A binder for this site on a chlorinating enzyme faces a mixed chemical surface. Long, positively charged lysine and arginine side chains lie among exposed hydrophobic groups, spread over helix, strand and loops. The problem is to cover the nonpolar surface without leaving the neighbouring charges cut off from both water and a partner.

Target sequence: MSGVANLIEDPDLRAFEENGVIGPFRLYSPDEAKAMLRRIRIGNQDRSHVLFDNEVNYDRHFDIPELAQHIGHPTIVEKVGKILGPDLLAWRTEFFPKFPGTPGTEWHQVRNYQYATGTAMLQHSTQSDDLPLDITVWTTFTEATRENGCMKFLPGSHRTLYYDESKSITMGRGGQYSSVNAMEDSGSFFGYDFKEFRVDPEWVPPEEEALAMEMQAGQCVIFTARCVHASYPNTTQRSTRFAIASRYVPTEVKVYPGWPSFEAHGGYFDLTHYGAVLVAGQDTYGHNKIRSTDNRGRPFPHHTVAAAAR

The starting design, a 65-residue minibinder: MTVLKFEGELTDEQFAKLHPEYAEAVAKLKPGQKFEYFDDDDEGADKVVQRDKKGTLNLFLMVAA

Predicted structure:
């Protein structure tokens, strides 16, 4: 009876297919989110593990129990599972602080995370480029407003290639402008001038069509990075916006395939102890290193989903 | 642009009275080390406390320049 299920439209799935972004959704009360942020900031102080021998806050879910639980939040797994299917990997968590006076990030689009190194960090096991490859859940642990730097999106833009990551190959070692000029050279948040990656150099992101995603602490927005996105500047005198992204792929996607390490954002990332985290379903492909426990041996959350029911 | 605005000095005891939730993390700071934290009771400000060479804590507020 899968045909009957396909006739009953899920409103979230319909909205995602149309817009490439859905939300906001409540994960935590504001008080819970604030308590989590306090614990996360305390846990972030200890960077002694080799995974964190850099200045970038990738994958702190291996050390910070609140993030370890967060990546497997039941609401996240349910909603992301509707988009990507029942067999889900969390492959990255990432801090997004925006302090008072910090400029906005420029408009950009990401398909397979190729900008930083010139080689795709996410590689699909098939030749089709039309399938959704990854989903980001961006959760704010503070208020996120237009004034303190919430995200903004161009709804529907995920259908069109506006930014071509493969140009990073033709710009030397994948077009990476090293950390030496990351924040000064182009005004780019990540050390890229995203205008250089535009398929049509005369296309300008239509700011008037931007959807500002204002959220309360404990809410999240769910999107494909293929949806053109950015964030407003924090123009407040003293109000910090602090969000954390968790990023998901189906088990068929290869994550850092065969990579021992990479260099990006002025840091070196040793992948020896890295693994994706299976937060739902089963890994029938076997081509990713999977971590079932964090750095202290505590199990990550996992949801069992009947694969045949999809 | 974000800058650190010096707000004053305090002892570990004074800090712990204000922020019992962070007291242990701050007590571990060696001279020169910093702890960045979120202060919801002060309009959600982000702050830095740094241990100086005398063993006291220097408090800074993250503000727009």

All structures and outcomes described here are model predictions, and none has been tested experimentally. Each trial makes replacements in the best design so far, called the reference, and is compared with it.

## Trial 1: T2R and F35D

If T2R and F35D are tested together, the design is predicted to come out far behind the reference. In the binder's first strand, T2 rests against target F99 and hydrogen-bonds to target T102 and the P100 backbone. In the second strand, F35 covers I42 and Q45 of the target helix. The variant has no reliable bound model. Placing a carboxylate where a ring covered isoleucine is plausibly costly, but its effect cannot be separated from that of the bulky arginine. The starting design remains the reference.

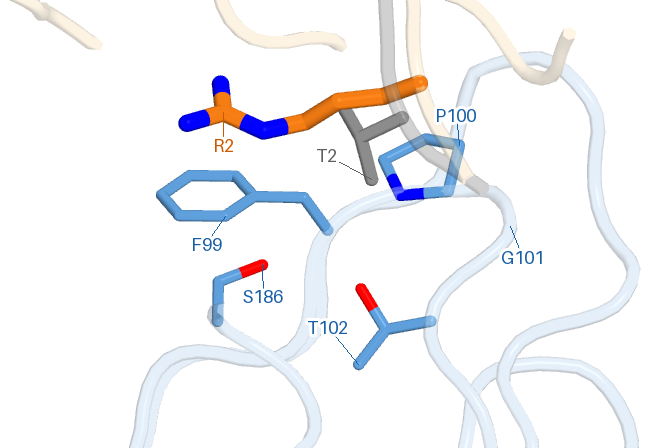
T2R is shown near target F99, P100, G101 and T102, with the old side chain gray, the new one orange and target residues blue. Dashes in these pictures mark polar contacts in a single prediction; the discussion ignores those that don't recur across predictions.

## Trial 2: Y37D, F38W and V63H

Here Y37D, F38W and V63H are examined, and predicted binding is greatly diminished. Binder F38, in the second strand, lies against target K34, L37 and T142. Binder Y37 only grazes target R41, as fourth-strand V63 does target P100, Q237 and R238. The variant cannot be placed with confidence, so contacts do not identify the cause. Aspartate is a poor strand former and may unsettle the binder's sheet. None of the replacements is kept.

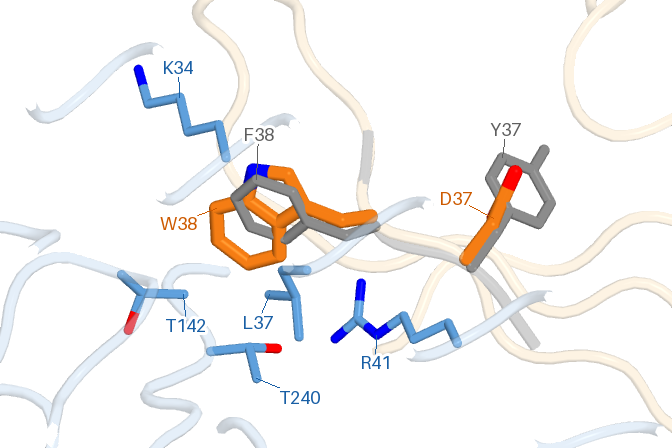
F38W and Y37D are shown with target K34, L37, R41, T142 and T240.

## Trial 3: T2S and A64I

With T2S and A64I, the modelled hold on the target loosens sharply. Binder S2 has a backbone hydrogen bond to target P100, but lacks threonine's contact with target F99 and its bond to T102. In the fourth strand, I64 retains contact with target P100 and Q237 and also reaches G101. Losing the threonine methyl may uncover the target's ring, or isoleucine may fit poorly between the target loops. The reference stays as it is.

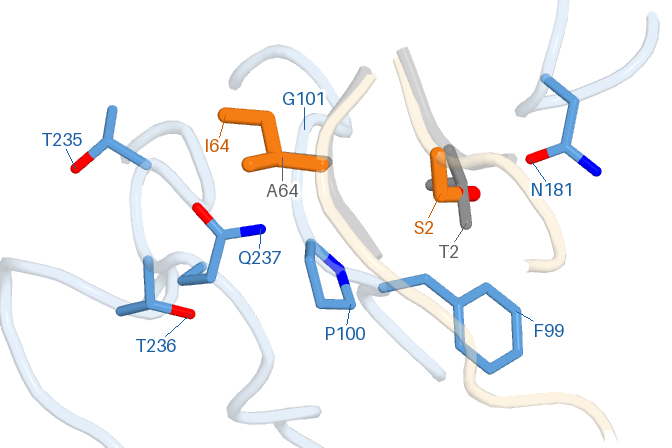
A64I and T2S are shown with target residues including F99, P100, G101 and Q237.

## Trial 4: F35Y and E43P

A design carrying F35Y and E43P is expected to fall behind the reference. Binder Y35 still meets target Q45 but no longer I42, while loop residue P43 gives up glutamate's marginal contact with target R238 and S239. Salt bridges appear from binder E7 and D40 to target R238 and R38, respectively, but binder M1 and T2 lose their hydrogen bonds to the target. The added hydroxyl may displace the ring, or proline may distort the loop. Both replacements are dropped.

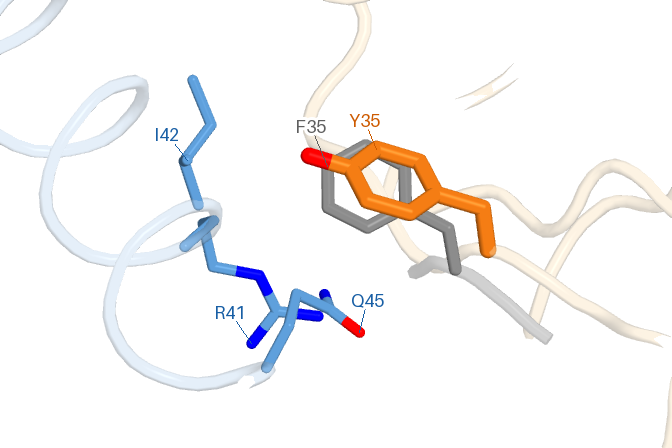
F35Y is shown with target R41, I42 and Q45.

## Trial 5: E36F and D46P

This trial examines E36F and D46P, which severely diminish computed binding. Binder E36 and D46, on the second and third strands, both form salt bridges with target R41, and D46 also touches target F99 and T240. No dependable complex emerges for the variant. A likely reason is that the arginine loses its acidic partners, although proline, which lacks a backbone amide hydrogen, could also disrupt the strand. The reference keeps both acids.

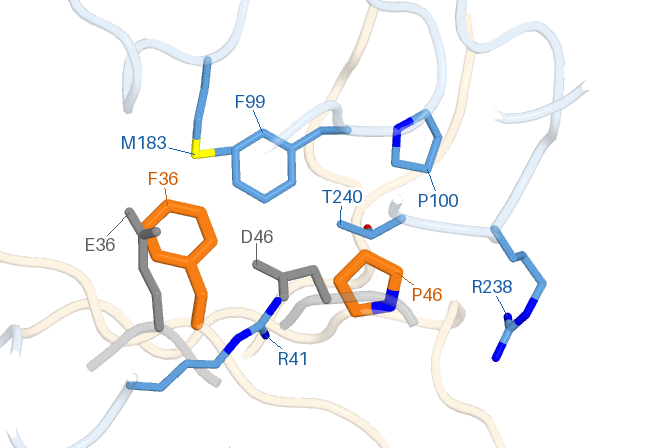
D46P and E36F are shown with target residues including R41, F99 and T240.

## Trial 6: T2I and A25Q

With T2I and A25Q, the binder's predicted hold tightens. Binder I2 stays against target F99 without threonine's hydrogen bonds, and Q25, in the second helix, reaches target I42, which alanine only brushed. Binder E7 gains a salt bridge to target R238, and binder E36 and E43 gain backbone hydrogen bonds to target Q45 and S239, respectively. Backbone bonds from binder M1 to target G101 and from binder A64 to target Q237 disappear.

Isoleucine keeps threonine's strand-favoring branched shape and adds nonpolar surface. Covering the target's ring may therefore matter more here than hydrogen bonding, though neither replacement is isolated. Both enter the new reference.

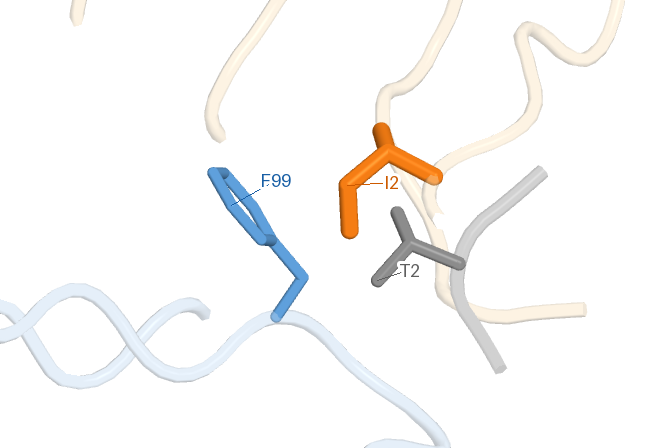
T2I is shown with target F99, with the old binder superimposed on the new pose.

## Trial 7: Y22F and D42R

If Y22F and D42R are tested, the design is expected to trail the reference. In the second helix, F22 contacts target R38 and I42 just as tyrosine does. In the binder loop, D42 pairs with target R238, whereas R42 finds no lasting contact. Nearby, binder D40 switches its salt bridge from target K34 to R38, and binder E43 loses its bond to target S239. Charge reversal beside an arginine seems the likelier cause, but the missing hydroxyl may contribute. Neither replacement is retained.

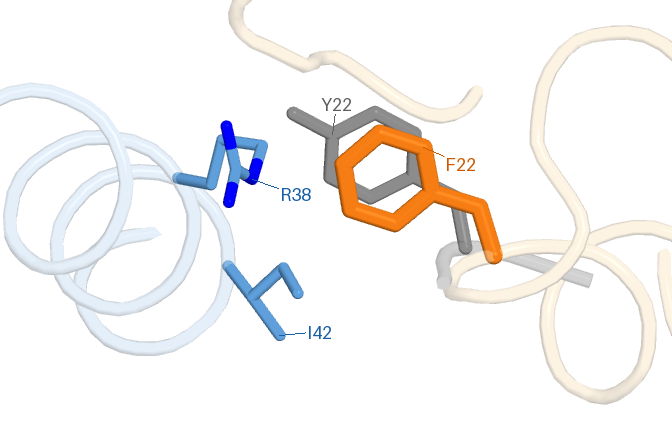
Y22F is shown with target R38 and I42.

## Trial 8: F38W and V63K

Here F38W is examined with V63K, and modelled binding is enhanced. Binder W38 keeps the contacts with target K34, L37 and T142 and extends to R38, while binder K63 touches target P100 as valine does. Among other shifts, binder D40 gains a salt bridge to target R38, and binder Y22 loses contact with that arginine.

The larger indole may cover the target helix better, although the lysine could share the credit. The result also suggests that tryptophan alone does not account for trial 2. Both replacements are carried forward.

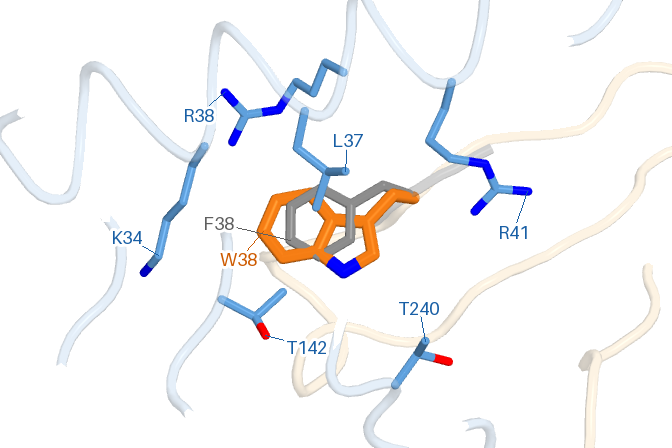
F38W is shown with target residues including K34, L37, R38 and T142.

## Trial 9: D42E and A64Y

With D42E and A64Y, the computed hold loosens. Binder E42 preserves the salt bridge to target R238. Binder Y64 keeps the backbone bond to target P100 and the contacts with G101 and T102 that alanine now makes, and adds target P103. Elsewhere, packing is both gained and lost, so the contacts do not clearly explain the decline. The reference is unchanged.

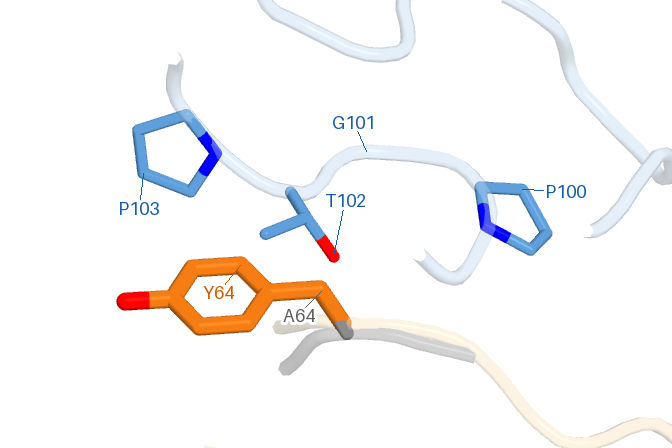
A64Y is shown with target P100, G101, T102 and P103.

## Trial 10: Q25L, D46S and K63L

A design with Q25L, D46S and K63L is predicted to fall far behind the reference. Before replacement, binder Q25 only skims target I42, K63 touches target P100, and D46 pairs with target R41 while contacting F99 and T240. The variant yields no trustworthy bound arrangement. As in trial 5, a large loss accompanies removal of D46, this time without a proline. This suggests that the aspartate matters, though neither trial changes it alone. The replacements are discarded.

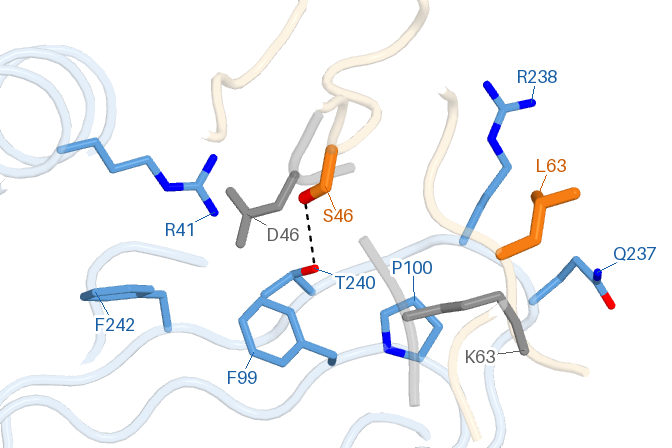
D46S and K63L are shown with target residues including R41, F99, P100 and T240.

## Trial 11: M1Q, I2V and E43Q

Here M1Q, I2V and E43Q are examined, and predicted binding is essentially unaffected. Neither residue at binder position 1 engages the target steadily, and V2 meets target F99 as isoleucine does. Binder Q43 retains the contact with target R238 and the backbone bond to S239. A smaller branched hydrophobe thus appears adequate at position 2, and the charge at 43 seems dispensable. With no clear gain, the reference stands.

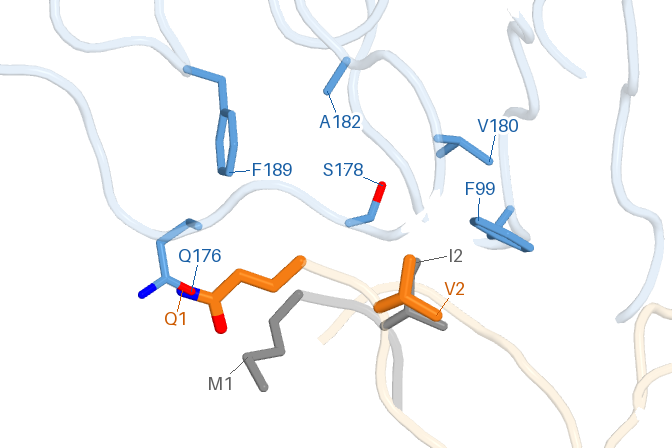
M1Q and I2V are shown with target residues including F99, V180 and F189.

## Trial 12: Y22E, W38F and E43H

With Y22E, W38F and E43H, the modelled hold is about the same. Binder E22 still touches target I42, and H43 preserves the contacts with target R238 and S239. Binder F38 keeps target K34, L37 and T142 but no longer reaches R38, whose salt bridge passes from binder D40 to E21. Either ring appears workable at binder position 38, although opposing effects may cancel. The reference keeps Y22, W38 and E43.

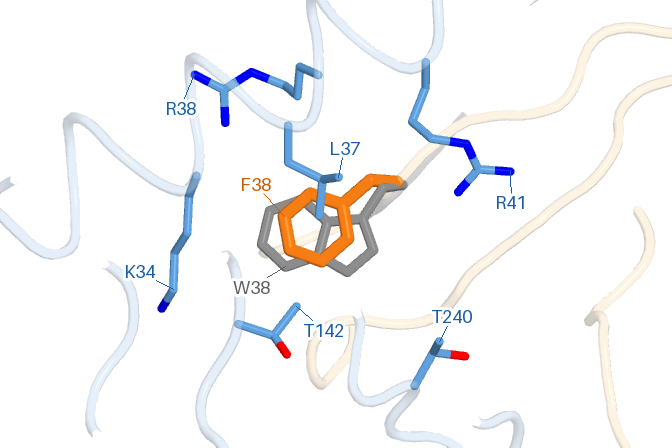
W38F is shown with target residues including K34, L37, R38 and T142.

## Trial 13: Q25V, L61M and M62K

If Q25V, L61M and M62K are tested, the design is predicted to come out far ahead of the reference. Binder V25 settles against target Q45, replacing glutamine's faint contact with target I42. In the fourth strand, M61 lies against target R238, which leucine scarcely reached, and K62 maintains methionine's contact with target F99. The backbone bond to target Q45 moves from binder E36 to binder K34, and binder Y22 takes over from W38 against target R38.

Flexible methionine may fit along the arginine, while lysine's methylene chain can cover a ring and leave its charge solvated. The gain belongs to the set, and comes despite binder K5 approaching the like charge of target R238. All three replacements enter the reference.

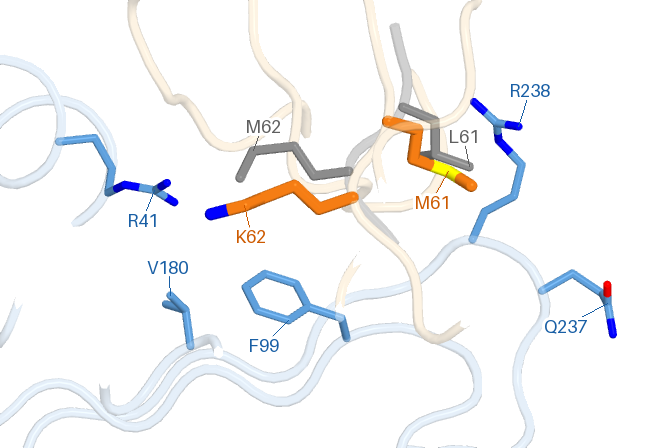
M62K and L61M are shown with target residues including F99, Q237 and R238.

## Trial 14: E7L and K62P

Here E7L and K62P are examined, and computed binding is greatly diminished. In the first strand, L7 loses glutamate's salt bridge to target R238 and makes no stable contact. Binder P62 still touches target F99, but binder E43 loses contact with target R238, and the backbone bond between binder G44 and target T240 disappears. Lost charge pairing, a strand distorted by proline, or both could be responsible. Neither replacement is kept.

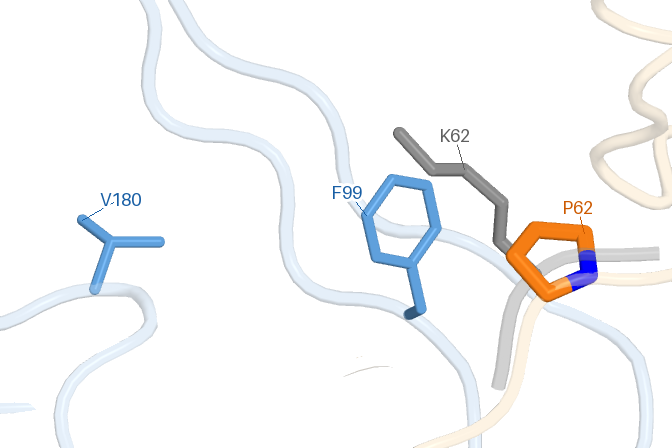

## The resulting design and what the target favors

The best design overall comes from trial 13. It carries T2I, A25V, F38W, L61M, M62K and V63K, has a confidently modelled interface, and is predicted to bind far better than the starting design.

Final sequence: MIVLKFEGELTDEQFAKLHPEYAEVVAKLKPGQKFEYWDDDDEGADKVVQRDKKGTLNLFMKKAA

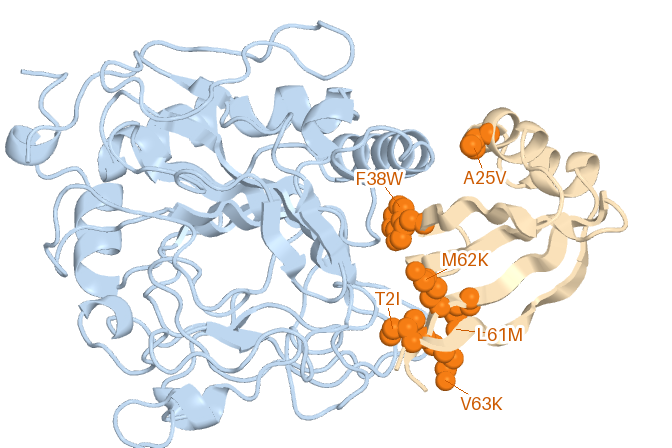
The final complex is shown with the target pale blue, the binder pale orange and side chains that differ from the start as orange spheres.

The predictions favor acidic side chains facing the target's positive charges: binder E36 and D46 at target R41, binder E7 and D42 at target R238, and binder D40 at target K34. They also favor aromatic cover for the target helix, with phenylalanine at binder position 35 and tryptophan or phenylalanine at 38. Target F99 is suited by a branched hydrophobe at binder position 2 and a long chain such as lysine at 62, the latter favored together with V25 and M61. Binder G44 and A64 supply backbone hydrogen bonds, while positions 1, 22 and 43 tolerate some polar replacements.

Because the replacements come in groups, these preferences remain inferences. On that basis, the predictions favor avoiding removal or reversal of the paired acids, proline or new aspartates in the interface strands, serine or arginine at binder position 2, and bulky side chains at 64.